User: The target is a YCII-related domain-containing protein from Pseudocercospora, possibly just one domain of it.

Target sequence: MSESNTWLVQVTANPEKYDVIRTHGKAHLEYNKSLVDSGILILGGPTLVRQPDPNAGKGLEVAGYFAVLRVETEHQARKAISENPFSQHGLWDYESAFVAPFRCTMSSGGN

Starting nanobody, numbered sequentially along the chain: QVQLQESGGGLVQAGGSLRLSCAASRSINIFLAVNWYRQPPGMQRELVATIYALGITKYADSVKGRFTISRDRARNTVYLQMNSLKPEDTGVYYCNAFRADFESGDFDDYWGQGTQVTVSS

Reply: All structures and binding outcomes here come from computation rather than measurement.

User: If the starting design acquires Asp101Trp, which way does binding move?

Reply: Downward, by prediction. Asp101, in the binder's CDR3, rests against target Lys58. With tryptophan, no reliable pose emerges. Lost charge or added bulk could be responsible, but that is conjecture. The starting design remains the baseline.

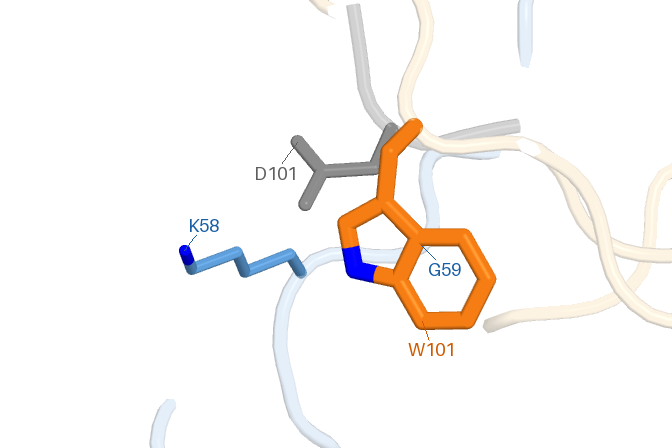
Asp101Trp near target Lys58 and Gly59, with the old side chain gray, the new one orange and target residues blue. The close-ups each come from a single predicted structure, whose polar contacts are dashed; the text goes by what most predictions agree on, which may be fewer bonds.

User: Ile30Thr would impair recognition of the target. True?

Reply: Not true; predicted recognition improves. In CDR1, Ile30 lies against target Ala56 and Lys58, whereas threonine meets Ala56 and Gly59. Binder Arg99 also lets go of target Lys58. A smaller, polar side chain may suit this loop's exposed backbone. Thr30 joins the baseline.

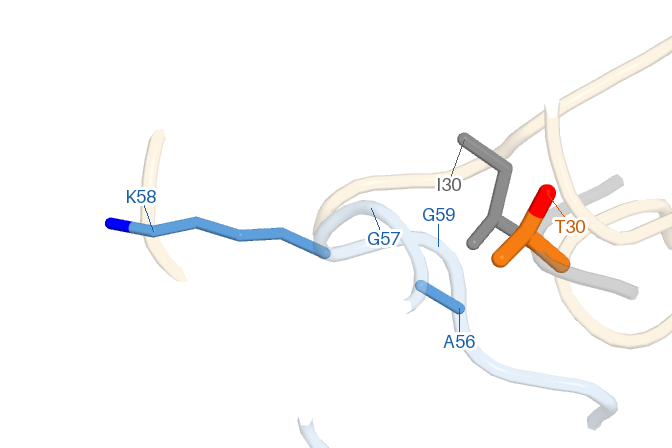
Ile30Thr beside the target stretch from Ala56 to Gly59.

User: Explain what Leu32Met/Ala100Asn does to binding.

Reply: It sharply impairs predicted binding. Leu32 in CDR1 nestles among target Tyr18, Ile21, Glu61 and Val62, while Ala100 in CDR3 forms a backbone-to-backbone hydrogen bond with target Leu60. The variant cannot be placed reliably. Either substitution might disturb this close fit, and neither is kept.

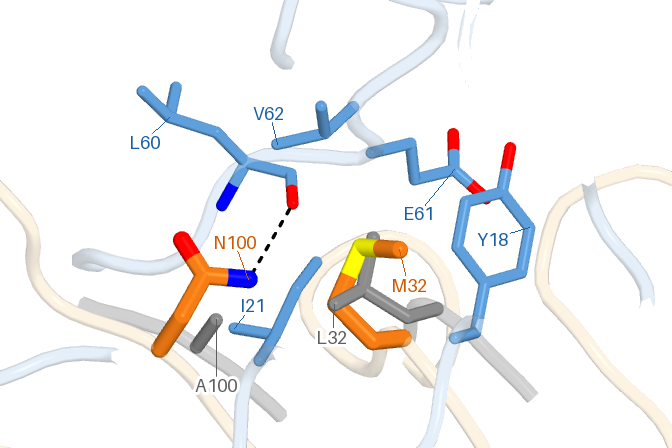
Leu32Met/Ala100Asn with target Tyr18, Ile21 and Leu60 to Val62.

User: Leu54Asn/Ile56Ser/Asp101Phe: good idea or bad idea?

Reply: Good idea; predicted affinity rises greatly. In CDR2, Leu54 sits on target Pro15 and Val49, and Ile56 on Pro15; their polar replacements only graze those residues. Phe101 keeps the contact with target Lys58 and adds Gly59, plausibly laying its flat ring along the loop.

Elsewhere, binder Asn29 trades packing on target Arg50 for a hydrogen bond to Asp53. Binder Phe98 reaches target Tyr18 and binder Ala100 reaches Ile21, while binder Leu32 and Arg99 slip off Ile21 and Gly59, respectively. No substitution can take sole credit, and all three enter the baseline.

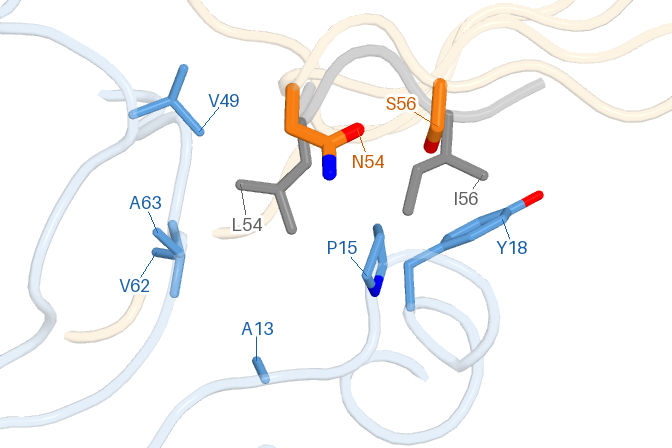
Leu54Asn and Ile56Ser near target Pro15, Tyr18, Val49 and Val62.

User: Suppose the baseline gains Ala53Met/Phe107Leu. Where does binding go?

Reply: Far downward, the predictions say. Ala53 in CDR2 touches target Glu61, and Phe107 in CDR3 leans on target Arg22. No dependable pose remains. Methionine may crowd a tight spot, or leucine may be a poor stand-in for the ring. The baseline stays.

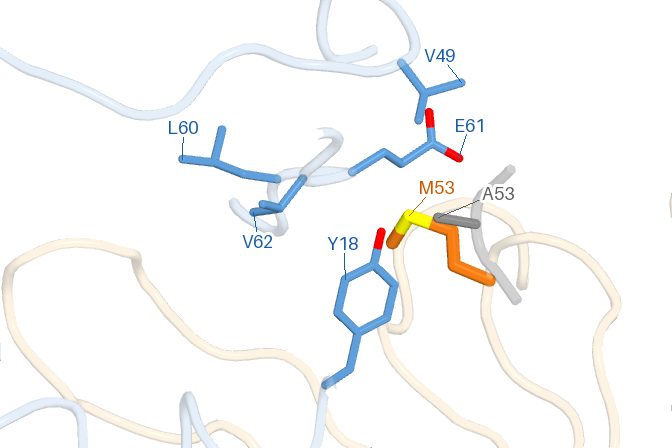
Ala53Met near target Tyr18, Val49 and Glu61.

User: Is it true that Val34Ile/Arg99Gln would weaken recognition?

Reply: No, recognition is expected to improve. CDR1 position 34 makes no consistent target contact with either residue. In CDR3, Arg99 only brushes target Gly59, while glutamine settles against it. Binder Thr30 gains a hydrogen bond to that glycine's backbone, and binder Asn29 packs against target Arg50 and Asp53. Removing positive charge near target Lys58 may help, though Ile34 could contribute indirectly. Both are carried forward.

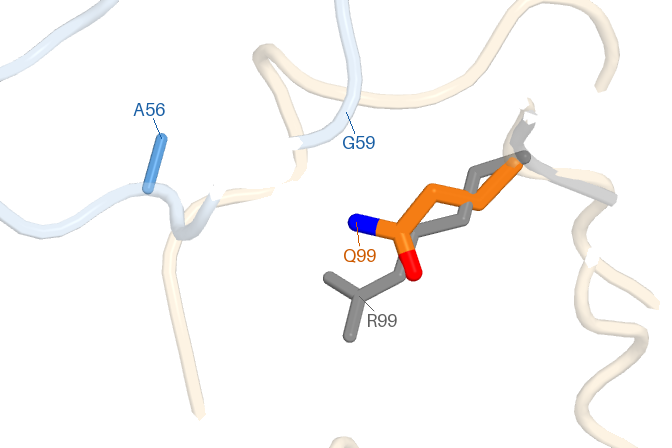
Arg99Gln beside target Ala56 and Gly59.

User: What does Ser56Phe do to binding?

Reply: It lowers predicted binding. Binder Ser56 skims target Pro15, and phenylalanine finds no stable contact. Over in CDR1, Ser27 and Asn29 lose their hold on target Asp53. The ring seems to add bulk without finding a partner, though that does not explain the distant losses. Serine stays.

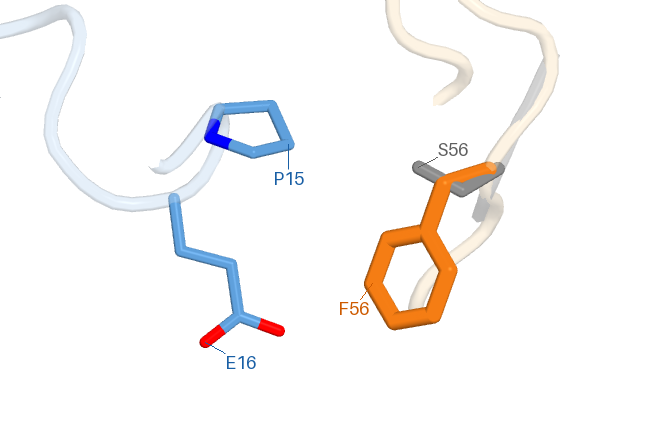
Ser56Phe near target Pro15 and Glu16.

User: Is Ala33Trp/Ser104Gly a good or bad idea for binding?

Reply: A bad idea; modelled binding drops. Ala33 in CDR1 touches target Tyr18, and tryptophan extends to Asp19 too. Ser104 in CDR3 hydrogen-bonds through its backbone to target Lys26, whereas glycine merely grazes Leu29. Binder Asp106 loses its salt bridge to Lys26, and binder Thr30 its bond to target Gly59. Glycine may loosen the loop, or tryptophan may shift the fit. Neither is adopted.

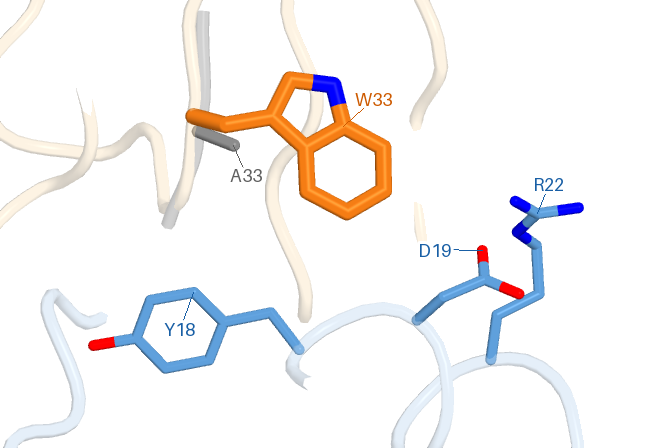
Ala33Trp with target Tyr18, Asp19 and Arg22.

User: If the baseline takes on Tyr52Phe/Phe101Tyr, which direction does binding move?

Reply: Probably nowhere; the prediction is about level. Either ring at CDR2 position 52 covers target Pro15, Glu16 and Tyr18, and either ring at binder position 101 lies on target Lys58 and Gly59. Binder Arg26 gains a hydrogen bond to the backbone of target Asn55, without evident benefit. The rings appear to matter more than the hydroxyls. The baseline is unchanged.

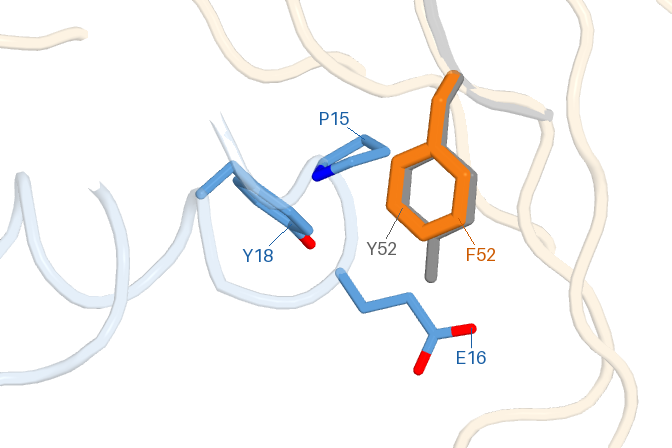
Tyr52Phe against target Pro15, Glu16 and Tyr18.

User: Asn35Asp/Phe107Tyr would impair recognition. True or false?

Reply: False; computed recognition holds roughly steady. Asn35 in CDR1 hydrogen-bonds to target Tyr18, a link aspartate drops, while binder Tyr107 rests on target Arg22 as phenylalanine does. Binder Asn29 loses its packing on target Arg50 and Asp53, and binder Thr30 its bond to Gly59. These contacts may be dispensable, or tyrosine may compensate. The pair is not kept.

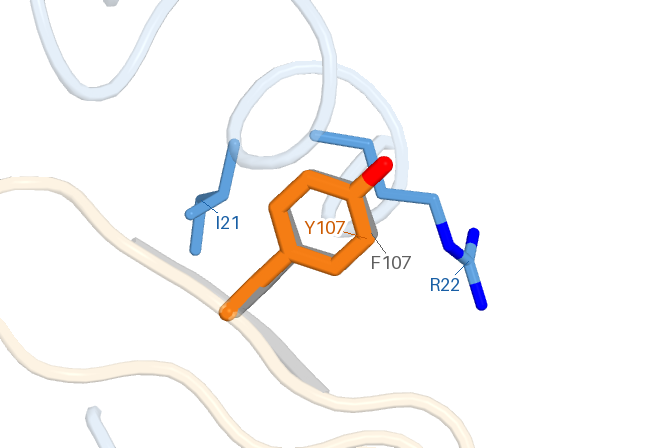
Phe107Tyr beside target Ile21 and Arg22.

User: Explain the effect of Tyr52Ser on binding.

Reply: It weakens binding in the model. Binder Tyr52 spans target Pro15, Glu16 and Tyr18. Serine still touches Tyr18 and hydrogen-bonds to the backbone of Pro15, and binder Ser56 now packs against that proline. However, the binder's own Lys58 loses its salt bridge to target Glu16. A new hydrogen bond apparently cannot replace a broad aromatic surface, so Tyr52 stays.

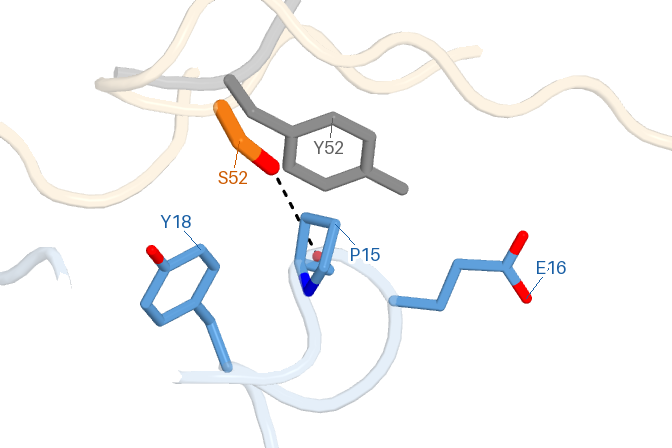
Tyr52Ser with target Pro15, Glu16 and Tyr18.

User: Phe107Leu by itself: good idea or bad?

Reply: Bad; expected affinity falls. Leucine retains phenylalanine's contact with target Arg22 and adds Ile21, but binder Phe98 comes off Arg22 and binder Thr30 loses its bond to target Gly59. Since tyrosine is tolerated here, a flat ring probably suits the arginine better than a branched chain. Phe107 remains.

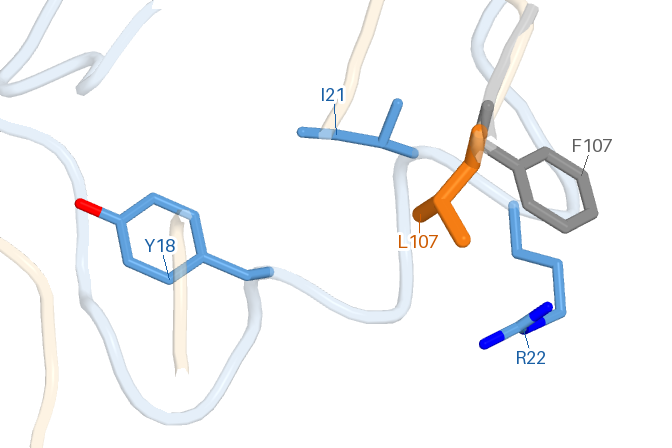
Phe107Leu near target Tyr18, Ile21 and Arg22.

User: Were the baseline to acquire Phe107Glu/Asp109Trp, how would binding shift?

Reply: Steeply downward, by prediction. Both CDR3 residues engage target Arg22, Phe107 by packing and Asp109 through a salt bridge. The variant has no trustworthy pose. Exchanging the places of ring and acid may spoil both interactions, suggesting that their geometry matters. The baseline stands.

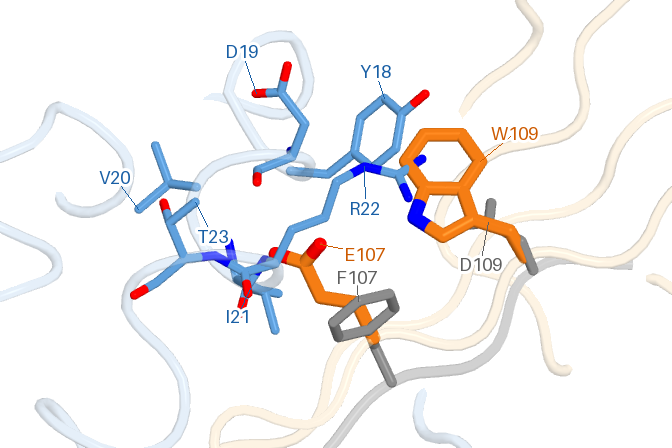
Phe107Glu/Asp109Trp laid onto the baseline's pose, beside target Tyr18 to Thr23.

User: Gln99Lys would hurt recognition of the target. Is that so?

Reply: Yes, predicted recognition suffers. Binder Gln99 lies against target Gly59; lysine instead hydrogen-bonds to the backbone of target Lys58, as the starting arginine does. Binder Thr30 gains contact with that lysine, but binder Ser27 loses its bond to target Asp53, and Asn29 its packing on Arg50 and Asp53. A long, positive side chain may sit poorly beside this loop. Glutamine is retained.

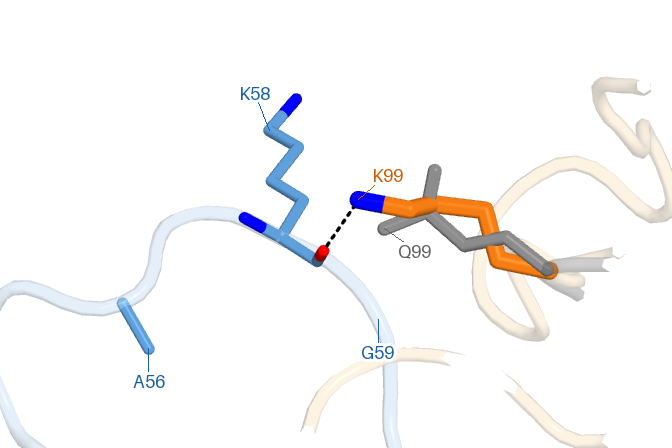
Gln99Lys with target Ala56, Lys58 and Gly59.

User: What happens to binding with Asn29Tyr/Leu32Lys/Phe102Trp?

Reply: It is predicted to fall sharply. In the baseline, Asn29 meets target Arg50 and Asp53, and Leu32 meets Tyr18, Glu61 and Val62. Phe102 in CDR3 occupies a largely hydrophobic pocket formed by target Ile21, His28, Pro46, Val62, Phe86 and Trp92. The variant finds no convincing pose. An overfilled pocket, a buried charge or a lost hydrogen bond could each contribute. None is carried forward.

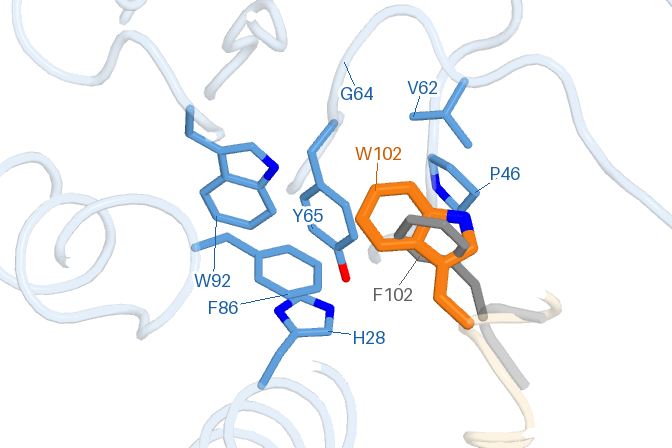
Phe102Trp among target His28, Pro46, Val62, Phe86 and Trp92.

User: Good idea or bad idea: Leu32Phe/Glu103Gln?

Reply: Bad idea; modelled affinity drops a long way. Binder Leu32 fits against target Tyr18, Glu61 and Val62, while Glu103 in CDR3 hardly reaches target Leu29. The variant's placement is uncertain. Crowding at position 32 seems the likelier cause, although the lost charge cannot be excluded. The baseline holds.

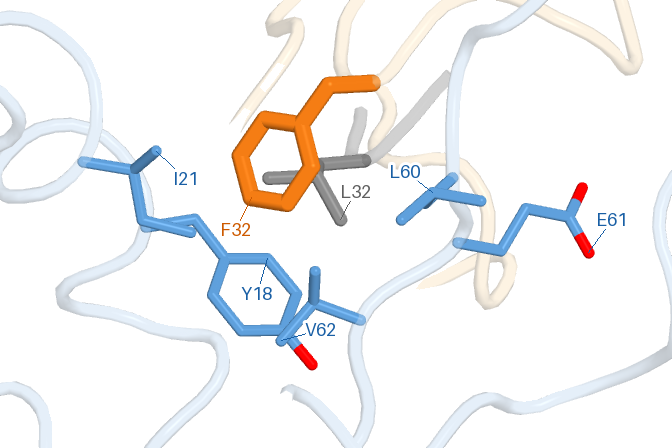
Leu32Phe near target Tyr18, Ile21, Glu61 and Val62.

User: Imagine the baseline with Asn29Arg/Phe98Lys/Ala100Met. Which way does binding go?

Reply: Most likely far downward, as computed. Binder Asn29 adjoins target Arg50 and Asp53, Phe98 covers target Tyr18, Ile21 and Arg22, and Ala100 touches Ile21. No credible pose results. The new positive charges could be repelled by the target's arginines, and methionine may lack room, but the causes cannot be separated. All three are dropped.

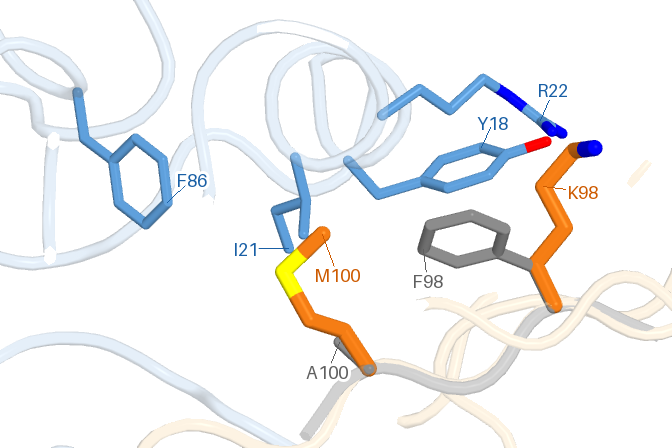
Phe98Lys and Ala100Met laid onto the baseline's pose, near target Tyr18, Ile21, Arg22 and Phe86.

User: Ala53Asn/Phe98Trp/Gln99Thr would impair recognition. True?

Reply: True, and severely so in the prediction. Binder Asn53 touches target Glu61 as alanine does. Trp98 keeps target Arg22 but leaves Tyr18 and Ile21 for Asp19, and Thr99 scarcely reaches target Gly59. Binder Leu32 and Phe102 gain contact with target Ile21 and Leu60, respectively, yet binder Ser27 and Asn29 lose their bonds to target Asp53, and Asn29 leaves Arg50. The larger ring may fit poorly, though its effect is not isolated. The baseline is unchanged.

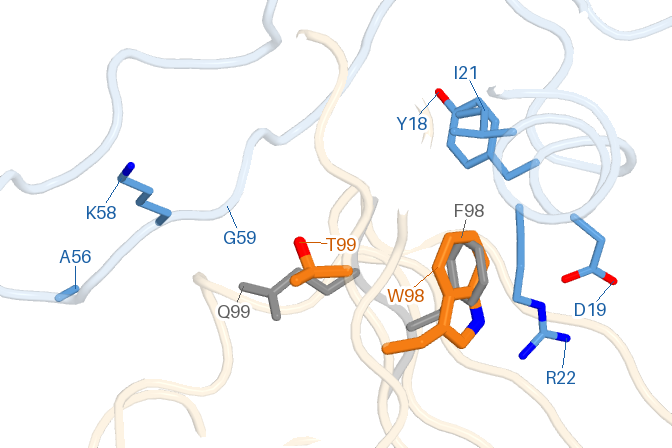
Phe98Trp and Gln99Thr with target Tyr18, Ile21, Arg22, Lys58 and Gly59.

User: Which design is best overall?

Reply: The one carrying Ile30Thr/Val34Ile/Leu54Asn/Ile56Ser/Arg99Gln/Asp101Phe. It is predicted to bind far better than the start, with a confidently modelled interface.

Final sequence: QVQLQESGGGLVQAGGSLRLSCAASRSINTFLAINWYRQPPGMQRELVATIYANGSTKYADSVKGRFTISRDRARNTVYLQMNSLKPEDTGVYYCNAFQAFFESGDFDDYWGQGTQVTVSS

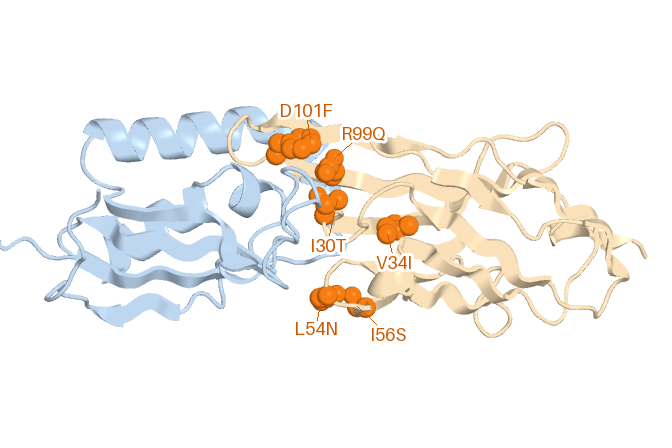
The final complex, with the target pale blue, the binder pale orange and side chains that differ from the start as orange spheres.

User: What does this target want from a binder?

Reply: The predictions favor aromatic rings in particular places: binder Phe102 in the hydrophobic pocket, Phe98 across target Tyr18, Ile21 and Arg22, and phenylalanine or tyrosine at binder positions 52, 101 and 107. Those three face target Pro15 to Tyr18, Lys58 and Gly59, and Arg22, respectively.

Along the target loop from Asp53 to Gly59, they favor neutral polar residues: binder Ser27, Asn29, Thr30 and Gln99. The best design also keeps Leu32, small alanines at 33, 53 and 100, and polar residues at 54 and 56. Its salt bridges join binder Lys58 to target Glu16, Arg73 to target Glu61, Asp106 to target Lys26 and Asp109 to target Arg22.

On single-substitution evidence, the predictions argue against serine at binder position 52, phenylalanine at 56, lysine at 99, tryptophan at 101 and leucine at 107. Replacing Leu32 or Phe98, or enlarging Phe102 or those alanines, also looks unfavorable, although those changes appear only in combinations.